The target is the flagellar protein FliT from Oxalobacteraceae.

Target sequence: MNGDEVIAIYESISRLTDEMLAAARAADWELLATLETQCGKHISNLRNCEESISLSDELRSRKVDIIKKILEDDRDIRNLTEPGLRKLSALIQSNQTEQKLLNTYGMGS

Starting binder: NALKEVVEKQKKFLLELAEIVVDELEEVAEKVDSDEIKKLIEALKAVMDSDEPVEGLRELQDLLEDAVDVLEDKFN

All structures and effects of mutations described here were predicted by computation rather than measured.

## Variant 1: E16D

E16, on the binder's first helix, lay against target I43 and R47. Shortening it to aspartate had a neutral predicted effect, and the starting design was kept. D16 retained both neighbours, adding a hydrogen bond to target S44 and a salt bridge to R47. Polar bonds must compete with water, which may be why these additions brought no benefit.

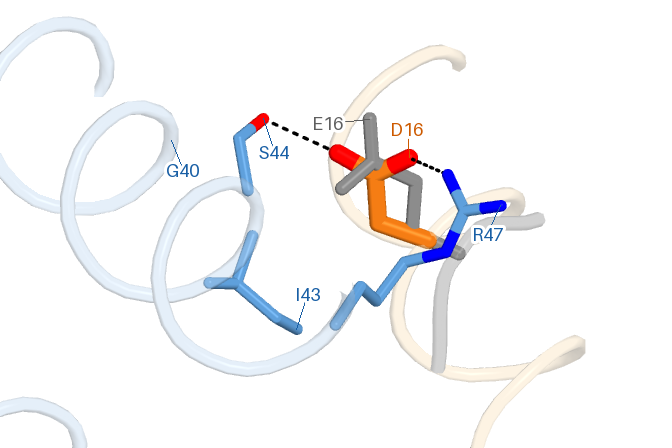
E16D beside target I43, S44 and R47, with the old side chain gray, the new one orange and target residues blue. Dashes in these pictures mark polar contacts in a single prediction; some don't hold up in repeat predictions, and the text doesn't count them.

## Variant 2: Q10M+F75Y

Binder Q10, in helix 1, only grazed target E36, D74, I77, R78 and T81, while F75, in helix 3, rested on target R60, S61 and V64. The pair gave no predicted gain or loss and was dropped. M10 settled against target E36 and I77, and Y75 kept the old ring's neighbours. Binder Q61 lost its hydrogen bond to target R78, perhaps offsetting the extra packing.

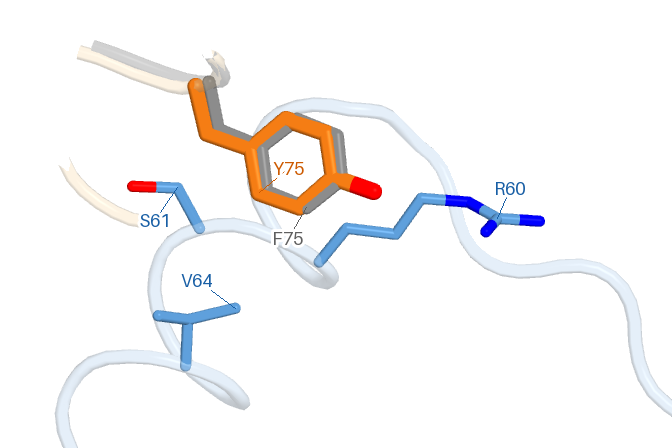
F75Y with target R60, S61 and V64.

## Variant 3: E24D+R58M

In helix 1, E24 formed salt bridges with target R60 and K63 but sat near the acidic E50. Binder R58, in helix 3, paired with target E82. The prediction was essentially unchanged, so neither mutation was retained. D24 held only K63, and M58 hardly reached E82. Relief from the repulsion by E50 may have balanced the lost bridges.

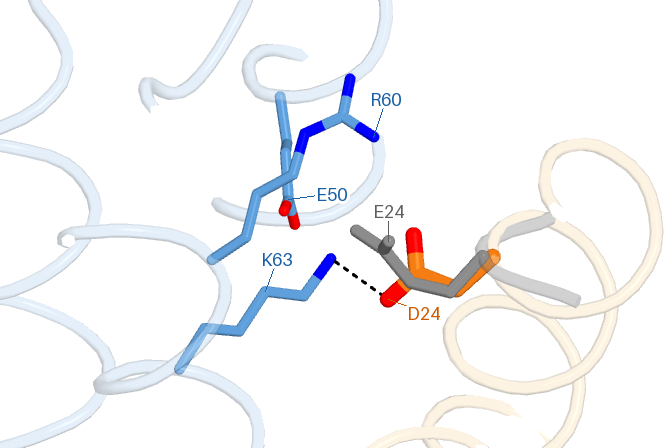
E24D among target E50, R60 and K63.

## Variant 4: K9R+D69E

K9, in helix 1, leaned on target E36 and hydrogen-bonded to T37, while binder D69, in helix 3, paired with target K68. The predicted effect was neutral, leaving the starting sequence in place. R9 merely brushed target A33 and E36, and E69 found no lasting partner. Preserving charge had not preserved the contacts, though a new hydrogen bond from binder Q10 to target T81 may have compensated.

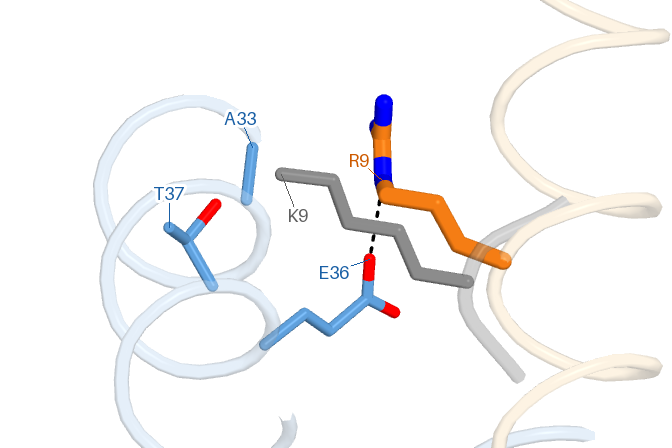
K9R near target A33, E36 and T37.

## Variant 5: L3K

L3, at the start of helix 1, nestled against target W29, T81, G84, L85 and L88. Replacing it with lysine produced a predicted gain, and this became the best design so far.

K3 touched only W29, so its own contacts did not explain the result. Elsewhere, binder Q10 and E16 gained hydrogen bonds to target T81 and S44, respectively, and target E82 exchanged its salt bridge with binder R58 for contact with binder V54. Lysine favors water more than leucine does, and withdrawing from this largely nonpolar patch may have let the binder seat itself differently.

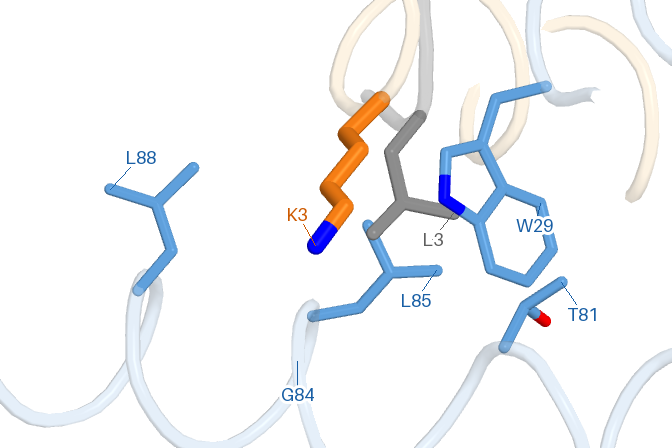
L3K with target W29, T81, G84, L85 and L88.

## Variant 6: Q61L+F75Y

Q61, in helix 3, lay along target R75 and R78, hydrogen-bonding to R78 and the backbone of target L71. Binder F75 covered target R60, S61 and V64. No predicted gain or loss followed, and the pair was set aside. L61 made nonpolar contact with target L71 and R75, possibly making up for the hydrogen bonds, while Y75 occupied the same patch as before.

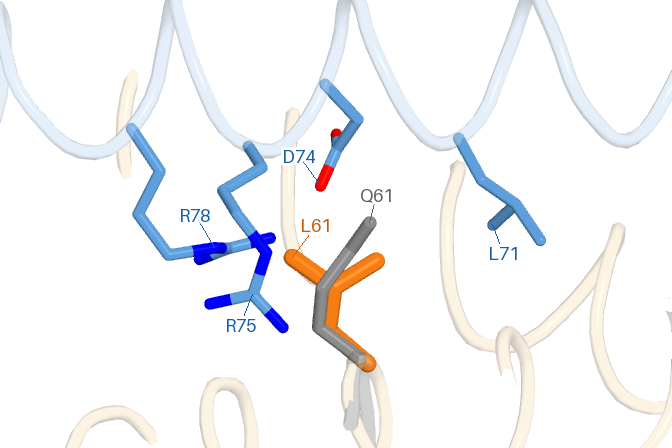
Q61L beside target L71, D74, R75 and R78.

## Variant 7: K4I+E24M

Both sites were in helix 1, where K4 had no consistent partner and E24 bridged target R60 and K63, close to E50. The predicted effect was neutral, and neither mutation went forward. I4 stayed clear of the target, while M24 lay against K63. As with aspartate here, giving up attraction and repulsion together may have left little net difference.

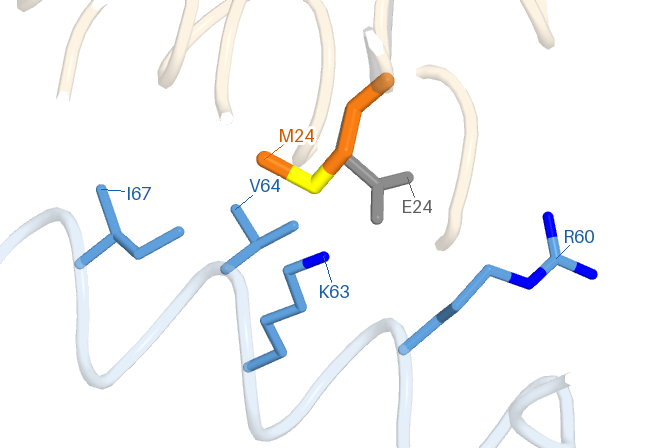
E24M with target R60, K63, V64 and I67.

## Variant 8: L57T

L57, in helix 3, made only glancing contact with target R78. Threonine left the prediction about level and was not adopted. Both T57 and binder Q10 now rested against R78, and binder V7 reached target T81, but binder V54 parted from target E82. The smaller side chain seemed to redistribute the packing without improving it.

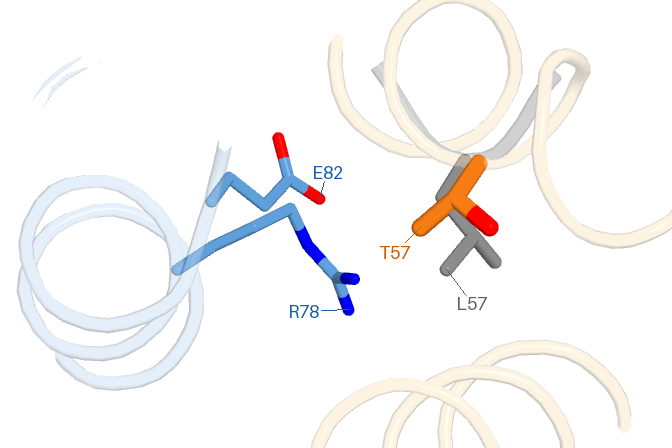
L57T near target R78 and E82.

## Variant 9: L17I+E27Q

Along helix 1, L17 sat on the hydrophobic target residues I43, I67 and L71, and E27 formed a salt bridge with target R60. Together the mutations were neutral in the prediction, and both were discarded. I17, which branches closer to the backbone, kept only target L71, and Q27 scarcely met R60. Target R47 switched its salt bridge from binder E16 to D23, suggesting that the acids along this helix could substitute for one another.

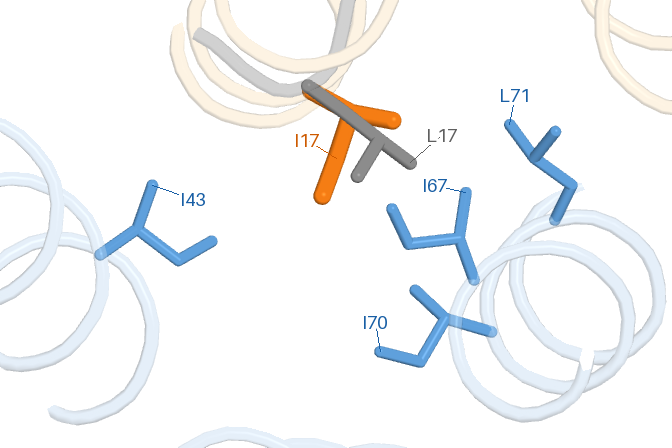
L17I among target I43, I67, I70 and L71.

## Variant 10: F75Y

The ring of F75, at the end of helix 3, lay across target R60, S61 and V64. Tested alone, tyrosine had no appreciable predicted effect, so phenylalanine stayed. Y75 touched the same residues, as it had in the paired variants. The aromatic ring probably supplied the contact, with the hydroxyl adding little.

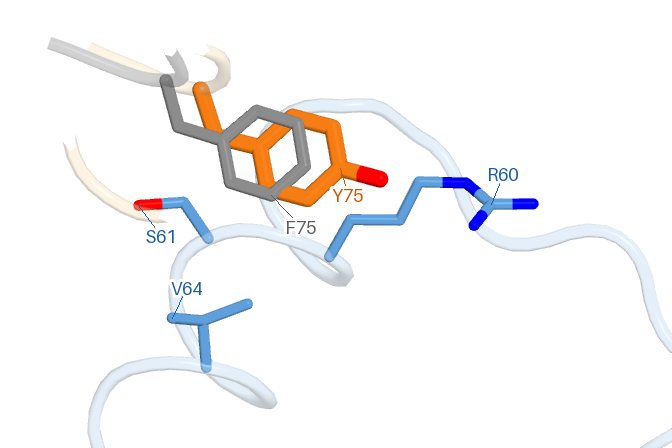
F75Y against target R60, S61 and V64.

## Variant 11: V6A

V6, in helix 1, contacted target L32 and A33. Trimming it to alanine brought neither a predicted gain nor a loss, and valine was kept. A6 still reached both residues, so a methyl group appeared sufficient. Binder K3 picked up target T81, while binder E16 lost its polar bonds to target S44 and R47, and binder E19 no longer lay against R47.

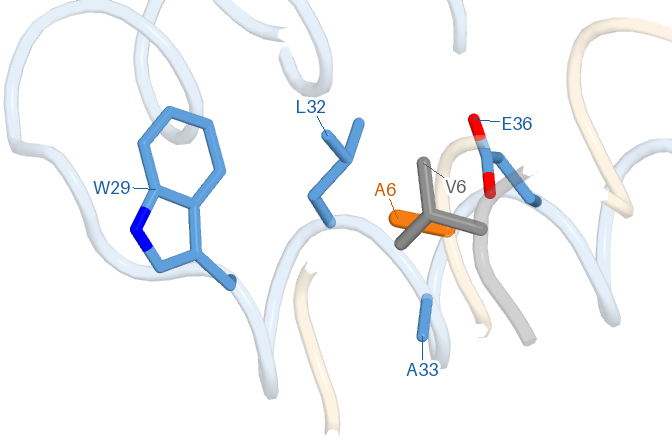
V6A beside target W29, L32, A33 and E36.

## Variant 12: K39N

K39 belonged to helix 2 and had no regular contact with FliT. With asparagine the predicted effect was neutral, and the best design so far stood. N39 did not engage the target either, as one would expect of a position outside the interface.

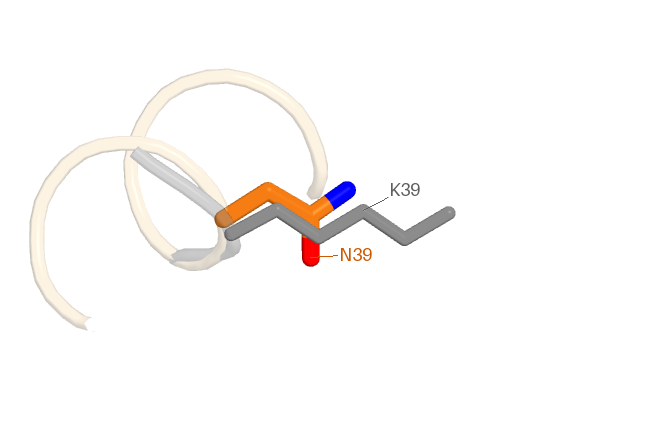
K39N, with no target residue close enough to be drawn.

## Variant 13: Q10D+F13T

In helix 1, Q10 hydrogen-bonded to target T81, and F13 fitted against the nonpolar target residues I13, C39, I43 and I70. The prediction showed no clear gain or loss, and the pair was not kept.

D10 formed a salt bridge with target R78 but also approached the acidic E36 and D74. T13 only skimmed target C39 and I43, binder L17 lost target I67 and L71, and binder E16 lost its bridge to target R47. The contacts did not explain why so much lost packing was tolerated.

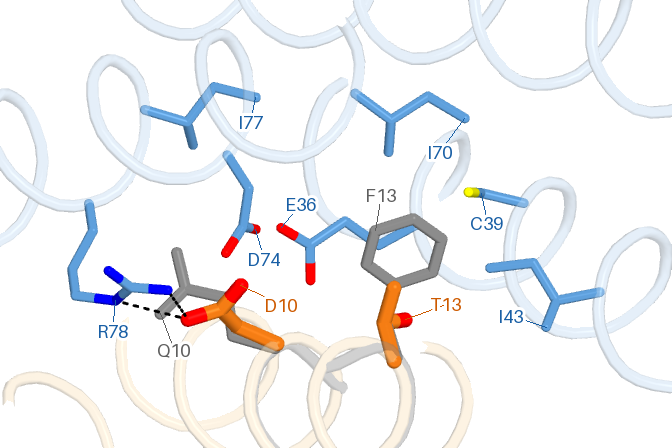
Q10D+F13T with target E36, C39, I43, I70, D74 and R78.

## Variant 14: K12S

K12, although on helix 1, made no sustained contact with the target. Serine was neutral in its predicted effect and was left behind. S12 likewise found no partner, which probably accounts for the result. Farther away, target E82 regained its bridge to binder R58 and lost touch with binder V54.

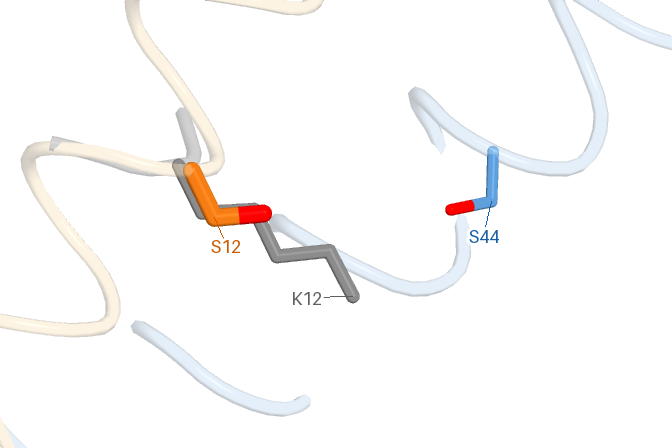
K12S near target S44.

## Variant 15: Q61S

Binder Q61 ran alongside target R75 and R78, with hydrogen bonds to R78 and the target backbone at L71. Shortening it to serine made no real predicted difference, so glutamine remained. S61 kept just the bond to R78, while binder E65 came into contact with target L71. Since leucine had also been tolerated, the glutamine's hydrogen bonds seemed replaceable.

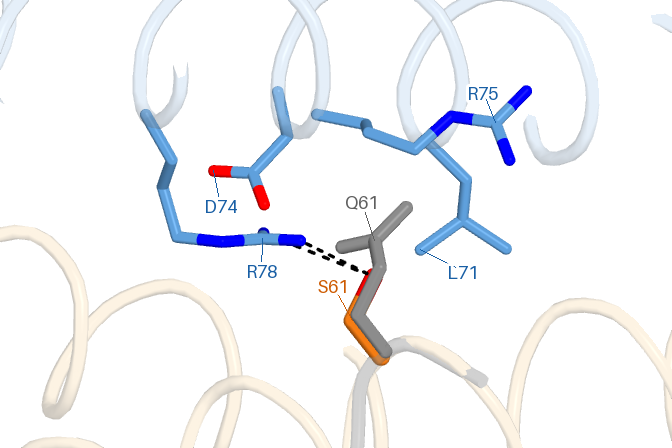
Q61S with target L71, D74, R75 and R78.

## Variant 16: A2N+E72Q

In the best design so far, A2, at the tip of helix 1, had no persistent target contact. E72, in helix 3, formed a salt bridge with target K68 but lay close to the acidic target D65. The predicted effect was positive, and both mutations were carried forward.

N2 remained unengaged, whereas Q72 hydrogen-bonded to both D65 and K68. Binder K3 lost contact with target W29, and binder Q61 no longer lay against target R78, though their hydrogen bond survived. A neutral amide can donate a hydrogen bond to an acid and accept one from a lysine, so it plausibly removed a repulsion while satisfying both neighbours. Neither mutation was tested alone, however, so the gain belongs to the pair.

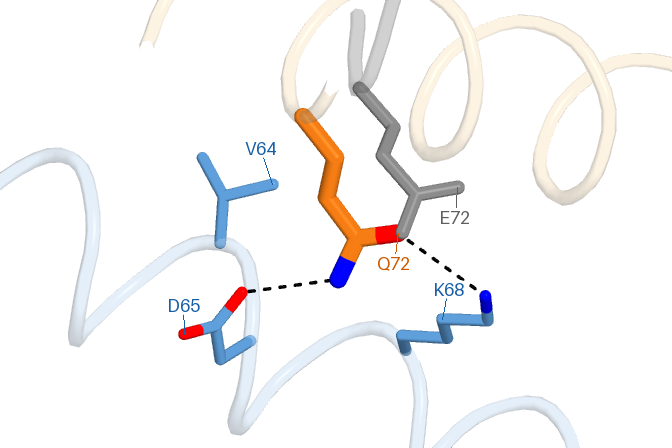
E72Q beside target V64, D65 and K68.

## What FliT wants from a binder

The best design overall was L3K+A2N+E72Q, a large predicted gain over the start, and its interface was modelled with confidence.

Final binder: NNKKEVVEKQKKFLLELAEIVVDELEEVAEKVDSDEIKKLIEALKAVMDSDEPVEGLRELQDLLEDAVDVLQDKFN

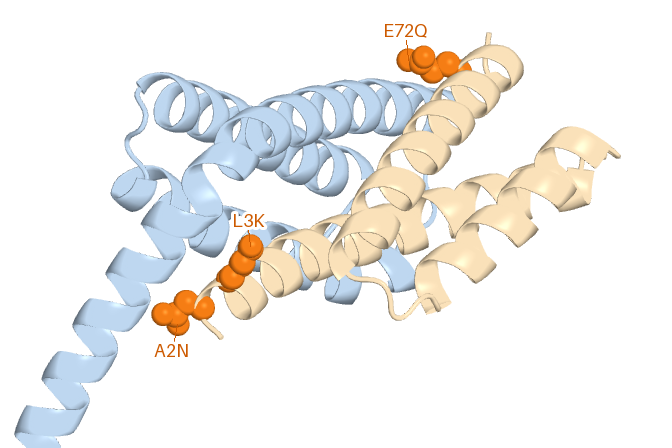
The whole final complex, with the target pale blue, the binder pale orange and side chains that differ from the start as orange spheres.

The predictions favor a binder that presents nonpolar side chains from helices 1 and 3. In the final model, binder F13, L17 and I20 gathered around target I43, and binder L17 and L64 met target L71. Binder V68 lay on target K68, while binder L71 and F75 covered target V64. Either phenylalanine or tyrosine suited position 75, and even F13 proved replaceable when Q10D accompanied the change.

Around this core, the favored design matched the target's basic residues with acids: binder E16 and E19 with R47, E24 with R60 and K63, E27 with R60, E65 with R75, and D69 with K68. Binder K9 and Q61 added hydrogen bonds. Several of these links could be lost without a predicted penalty.

The predictions also favor lysine over leucine at binder position 3 and, together with N2, a neutral amide at position 72, between target D65 and K68. An acid there may be worth avoiding, although removing a similar repulsion at position 24 gave no gain in the pairs tried. They offer no reason to alter the noncontacting positions 12 and 39, or to add contacts for their own sake, since new bonds and packing often left the predicted outcome unchanged.